# Engineering an antibody Fv against a cold shock protein

The starting design was an antibody Fv positioned against the beta strands and loops of a bacterial cold shock protein of the CspA family. All structures and binding effects here were computed, not measured, and may be mistaken.

Target: MVKGSVKNWNADRGYGFIISDEGDDIFVNANDLHISLQKRGLREGDRVKFDIKTDMKGDRAVNVRLDV

Starting design: VH: QVQLVQSGAEVKKTGSSVKVSCKASGYTSDLKYIHWVRQAPGQALEWMGHFLVIADEPKYNDKFKGRVTLTVDRSMSTAYMELSSLRSEDTAMYYCKTIEGNDVYWGQGTMVTVSS VL: DIVMTQSPDSLAVSLGERATINCKSSQSLFKSLTKINPLTWYQQKPGQPPKLLIYWADKLASGVPDRFSGSGSGTDFTLTISSLQAEDVAVYYCQNSRKLPITFGQGTKVEIK

Co-folded model of the target and the binder:
């Protein structure tokens, strides 16, 4: 599990970016939020934990949930 | 299979603008990014910027100092690159590019020739 | 900006012999979270768009002959053609996608000796 903070979240379009604790910008799609966040969504400044999925388009956060 | 078909060659005068289109078809997933890359004759490739389709948001190479405008018309599946205040050094082949899966797809290129 | 420098600028190799192209980045491309180097190799023939050869420094793209291979990590990368064929005459580019702006090497022209 990787940890980071939500940089921005656009609820209408269902996307955002997370800054990992290592300093990387990581894309997140609403479809890749853990079920606990599907209705809530993300908010700027949320502390999150997640897994990384990588393809040629870049990294994306998957299974994203709050880091409590 | 993804195909990117670009508009035809253009001959322009210095100080004018050019707008190149890139029509996407054959994709099996949502397009994420459309990139624009140019290549002057005999020169290396140069990244101009990209457009993140889901965000409706461009990012630019600062080298172009605001002369580049990237847009997407989702209803037409078409990306556009507009370069303003053309100079002779803007003479180049302009490519659009996207990624699906682990493959990269390039448009056929659009030659833009800028003369006084 | 990450500067990508290729060497040599041109290379003449006999058919069936090994061709080696180097690419050096001004900053490390290594992503510690994913353990990948987002370094891409393209082949470009006259009048054609670039063709993907290698992604993530060492992964062979679909449909690319296995005589092509990539290696390296961090700042030093290599494209190798183990046995040069006539159809491999082209210009080869490395590309950084670790950070924006996306940057390319200046290219290496490969010719038959």

Binder residues are marked HC (heavy chain) or LC (light chain) and numbered sequentially along each chain; unmarked residues belong to the target.

In CDR-H2, HC L52, HC I54 and HC A55 covered the target's aromatic patch of Y15, F17 and F27. CDR-H3 and the LC framework surrounded M56, with LC W56 nearby against T54 and D55. LC K31 and LC R98 formed salt bridges with D59 and D24, respectively.

Each trial modified the incumbent, the best design so far, and its replacements were carried forward only if predicted binding improved.

## Trial 1: HC S29A and HC L52F

Versus the incumbent, the variant with S to A at HC position 29 and L to F at HC position 52 was predicted to bind worse. Alanine gave up a faint contact with K57. Phenylalanine rested on F27, whereas leucine had covered F17, so the larger side chain only traded partners.

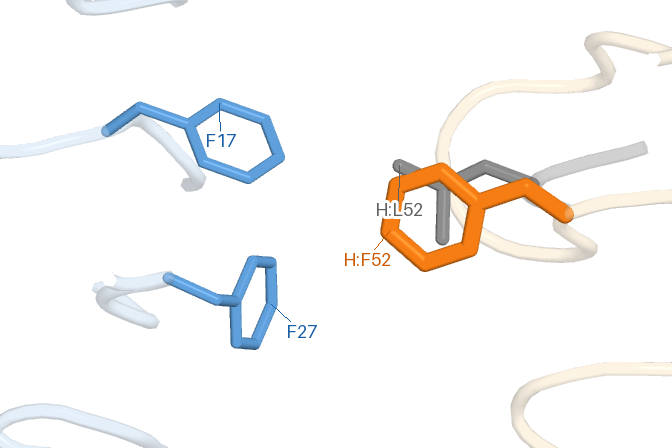
HC L52F is shown with F17 and F27, with the old side chain gray, the new one orange and target residues blue. The close-ups each come from a single predicted structure, whose polar contacts are dashed; the text goes by what most predictions agree on, which may be fewer bonds.

## Trial 2: HC Y33R and LC R98K

With Y to R at HC position 33 and R to K at LC position 98, predicted binding underperformed the incumbent. The new arginine hydrogen-bonded to the K57 backbone, but lysine, though still positive, lost the D24 salt bridge, perhaps through its shorter reach.

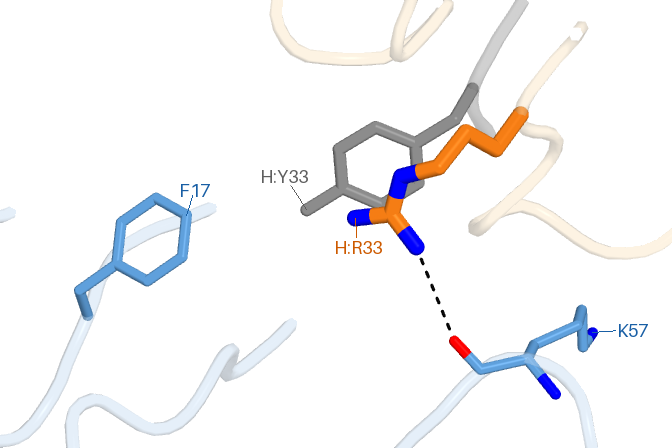
HC Y33R is shown with target F17 and K57.

## Trial 3: HC I54R and HC I99F

Once I to R at HC position 54 and I to F at HC position 99 were introduced, binding was expected to be poorer. Arginine exchanged packing against Y15 and F27 for hydrogen bonds to N29 and the R13 backbone. Phenylalanine retained M56 and K57, but HC V104 and LC L52 left M56. The polar gains may not have repaid the nonpolar losses.

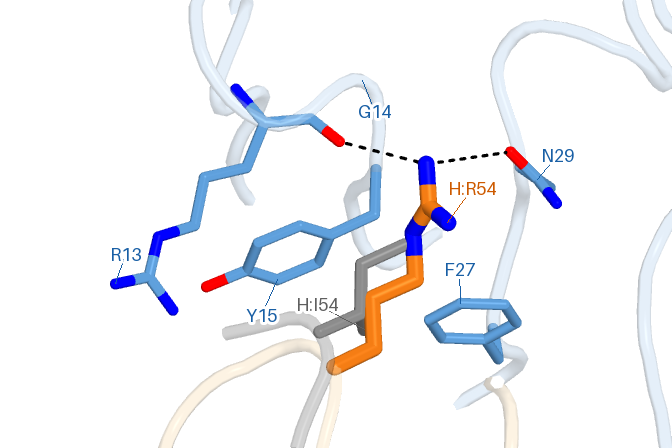
HC I54R is shown with target R13, Y15, F27 and N29.

## Trial 4: HC Y33P and HC G101W

The combination of Y to P at HC position 33 and G to W at HC position 101 was predicted to bind worse than the incumbent. Proline settled against K57, while the bulky tryptophan merely grazed D55, M56 and K57. On the aromatic patch, HC L52 lost F17 and HC I54 lost Y15.

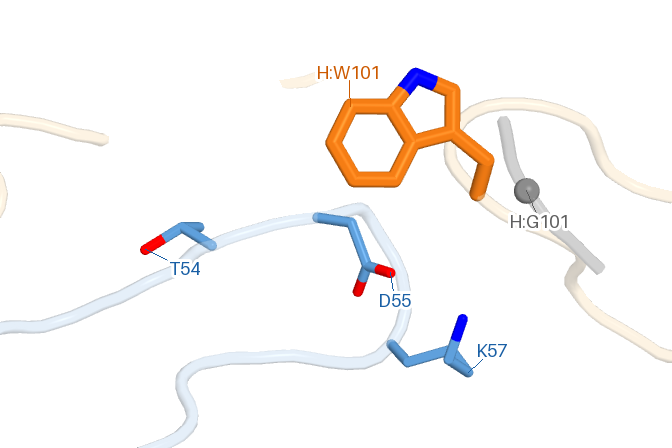
HC G101W is shown with target T54, D55 and K57.

## Trial 5: HC L31M and LC P38H

With L to M at HC position 31 and P to H at LC position 38, predicted binding outperformed the incumbent. Leucine had made no lasting contact, but methionine lay against F27, K57 and G58, plausibly because its flexible, unbranched chain could reach them. Neither proline nor histidine engaged the target. Elsewhere, LC K31 gained packing on D24 and LC L33 left E22. Both replacements were carried forward, their separate contributions unknown.

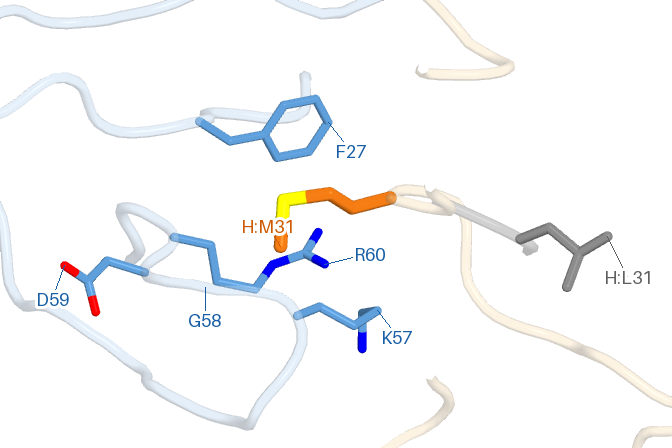
HC L31M is shown with target F27, K57 and G58, the old binder superimposed on the new pose.

## Trial 6: HC A55R and HC I99H

After A to R at HC position 55 and I to H at HC position 99, binding was expected to be far poorer. Alanine had touched Y15, and isoleucine M56 and K57. The variant could not be placed reliably, leaving no new contacts to interpret; these packing sites may tolerate polar groups poorly.

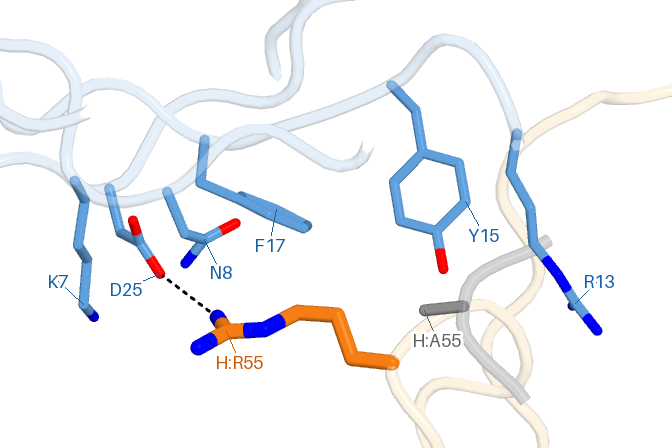
HC A55R is shown with target residues including R13, Y15 and F17.

## Trial 7: HC G101D and LC R98T

Versus the incumbent, G to D at HC position 101 with R to T at LC position 98 gave worse predicted binding. The incumbent's glycine shared a backbone-to-backbone hydrogen bond with M56, which aspartate lost. Short, neutral threonine could not preserve the D24 salt bridge.

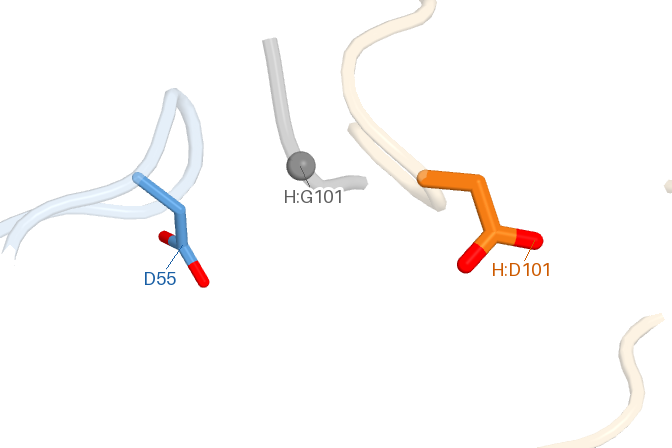
HC G101D is shown with target D55.

## Trial 8: HC I54V and HC G101Y

The variant with I to V at HC position 54 and G to Y at HC position 101 underperformed the incumbent in predicted binding. Valine kept isoleucine's partners, but tyrosine lost the backbone bond to M56. Tryptophan, aspartate and tyrosine had all failed to engage firmly here, suggesting that the loop favored glycine's small size or flexibility.

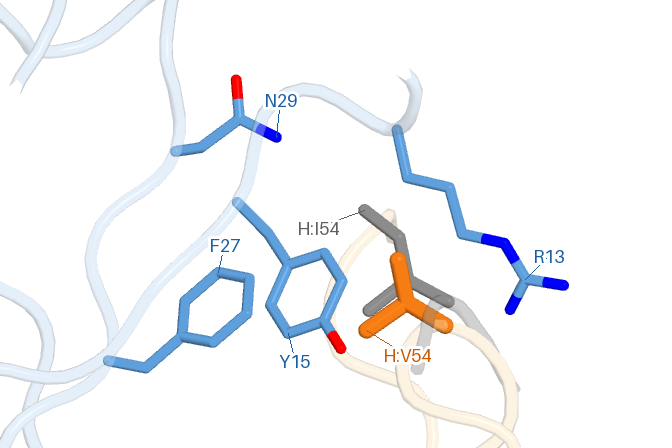
HC I54V is shown with target R13, Y15, F27 and N29.

## Trial 9: HC I54F and HC N102Y

With I to F at HC position 54 and N to Y at HC position 102, binding was expected to be far poorer. Both rings kept their predecessors' packing partners. However, the backbone hydrogen bond to R13 disappeared, as did the bonds from HC positions 101 and 102 to the M56 backbone. Added bulk may have displaced the loops.

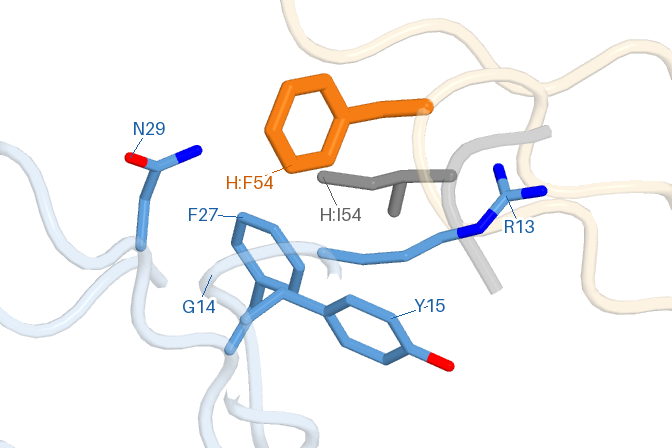
HC I54F is shown with target R13, Y15, F27 and N29.

## Trial 10: HC D56S and HC N102S

The pairing of D to S at HC position 56 and N to S at HC position 102 was predicted to bind worse than the incumbent. HC S56 gained a hydrogen bond to R13. HC S102 only brushed M56, where asparagine had both packed and hydrogen-bonded, and HC G101 lost its bond too. Asparagine apparently fitted better than either a larger or a smaller residue.

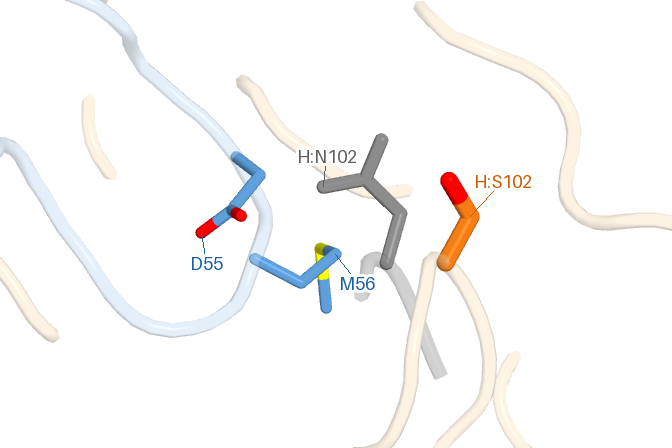
HC N102S is shown with target D55 and M56.

## Trial 11: HC S29N and HC A55M

With S to N at HC position 29 and A to M at HC position 55, predicted binding fell far below the incumbent's. Asparagine found no stable partner, while methionine kept alanine's contact with Y15. The likely cost lay elsewhere: HC D30 lost its hydrogen bond to N29 and salt bridge to R60, and HC M31 left F27.

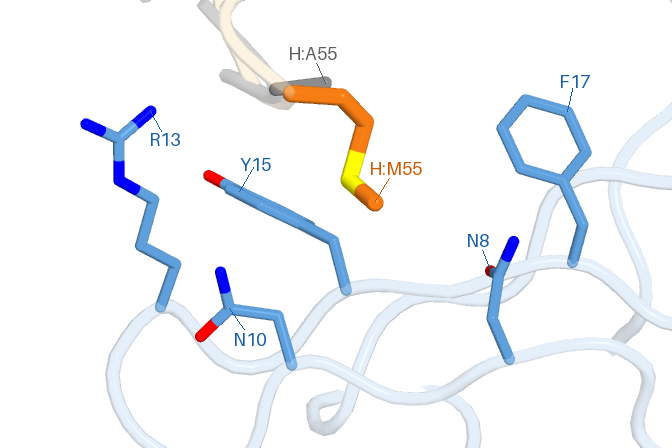
HC A55M is shown with target residues including R13, Y15 and F17.

## Trial 12: LC T40L and LC W56K

After T to L at LC position 40 and W to K at LC position 56, binding was expected to be far poorer. Leucine, like threonine, hardly reached M56. Lysine kept T54 and bonded to its backbone but lost D55. The CDR-H3 hydrogen bonds to M56 and the R60 salt bridge also vanished, suggesting that the broad ring may have supported the wider interface.

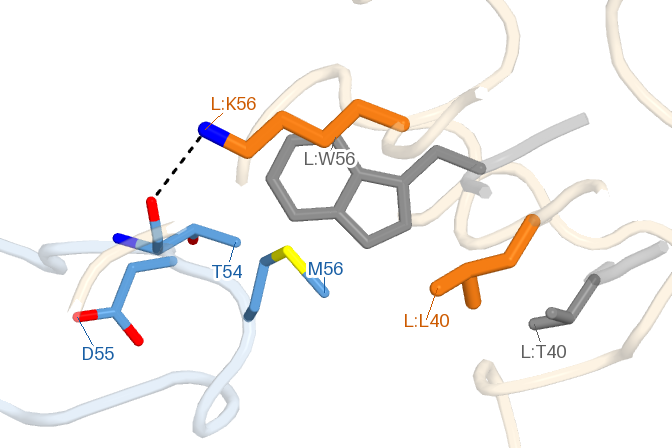
LC W56K and LC T40L are shown with target T54, D55 and M56.

## Trial 13: HC I54F and LC K31Y

Versus the incumbent, I to F at HC position 54 with K to Y at LC position 31 gave far worse predicted binding. Phenylalanine again lost the backbone bond to R13. Tyrosine lay against I52 and D59 but lacked the charge for lysine's salt bridge. Although CDR-H2 gained other contacts, HC D30 lost N29 and R60, and HC G101 its bond to M56.

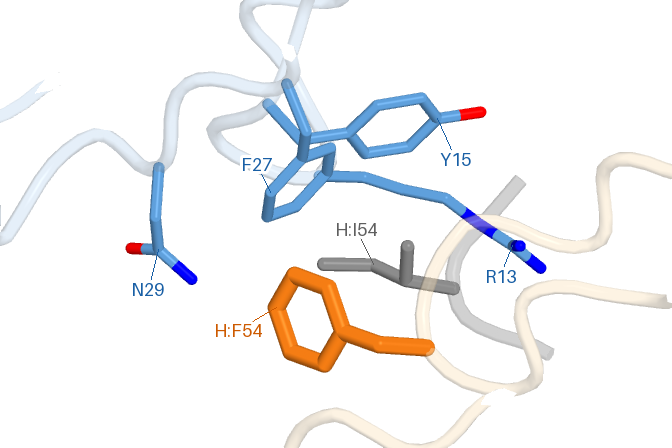
HC I54F is shown with target R13, Y15, F27 and N29.

## Trial 14: HC K32F and LC S32N

The variant with K to F at HC position 32 and S to N at LC position 32 outperformed the incumbent in predicted binding. Serine had scarcely reached E22, whereas the longer asparagine hydrogen-bonded to it. Neither lysine nor phenylalanine held a target contact, so contacts did not explain any HC contribution. Both replacements were carried forward.

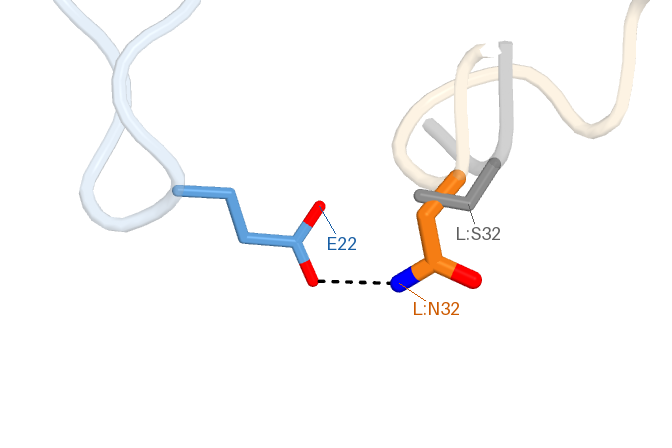
LC S32N is shown with target E22.

## Trial 15: HC D30E and HC D56S

With D to E at HC position 30 and D to S at HC position 56, binding was expected to be poorer. Serine again bonded to R13. Glutamate preserved the charge but only skimmed F27, N29 and R60, all engaged by HC D30; its extra methylene probably misplaced the carboxylate.

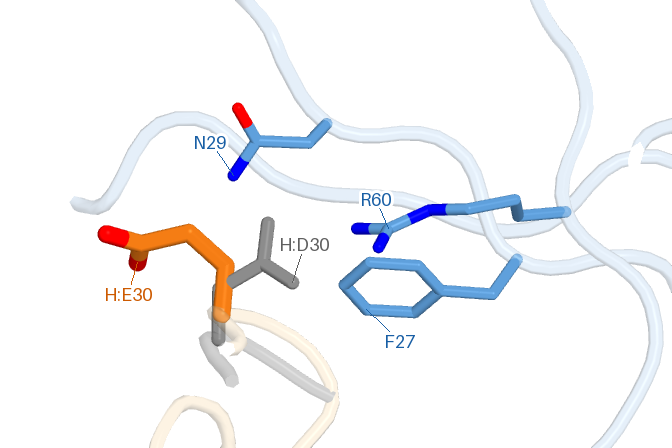
HC D30E is shown with target F27, N29 and R60.

## Trial 16: HC M31I and HC A55G

The combination of M to I at HC position 31 and A to G at HC position 55 was predicted to bind worse than the incumbent. Isoleucine, branched like the original leucine, made no lasting contact, and neighboring HC D30 lost its partners. Without alanine's methyl group, glycine only grazed R13 and Y15.

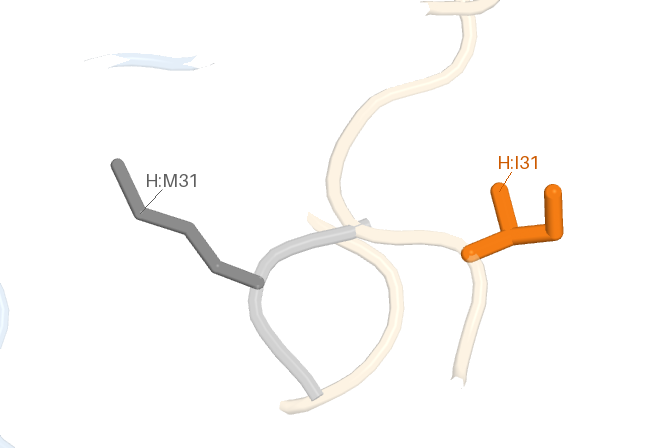
HC M31I is shown with the old binder superimposed on the new pose and no target residue near enough to draw.

## The resulting design and the target's preferences

The best design came from trial 14 and carried HC L31M, HC K32F, LC S32N and LC P38H. It was predicted to bind far better than the start, with a confidently modelled interface.

Final design: VH: QVQLVQSGAEVKKTGSSVKVSCKASGYTSDMFYIHWVRQAPGQALEWMGHFLVIADEPKYNDKFKGRVTLTVDRSMSTAYMELSSLRSEDTAMYYCKTIEGNDVYWGQGTMVTVSS VL: DIVMTQSPDSLAVSLGERATINCKSSQSLFKNLTKINHLTWYQQKPGQPPKLLIYWADKLASGVPDRFSGSGSGTDFTLTISSLQAEDVAVYYCQNSRKLPITFGQGTKVEIK

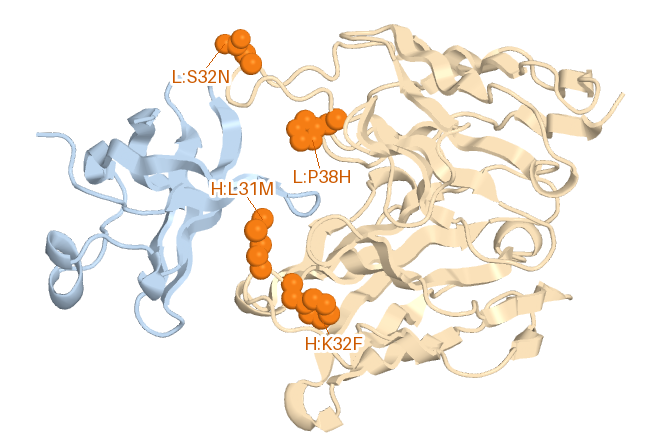
The final complex is shown with the target pale blue, the binder pale orange and the changed side chains as orange spheres.

Because replacements came in pairs, individual preferences remained inferences. On the target's aromatic patch, the predictions favored moderate nonpolar side chains: unbranched HC M31, aliphatic HC L52 and HC I54, and small HC A55. Around T54 to K57, they favored hydrophobic packing from HC I99, HC V104, LC L52, LC Y55 and LC W56, with HC G101 and HC N102 bonding to the M56 backbone.

At polar sites, they favored matched chemistry and length: HC D30 for N29 and R60, LC K31 for D59, LC N32 for E22 and LC R98 for D24. They disfavored variants that added bulk to CDR-H2 or CDR-H3, traded packing for polar contacts, or altered salt-bridge partners, even with the charge conserved.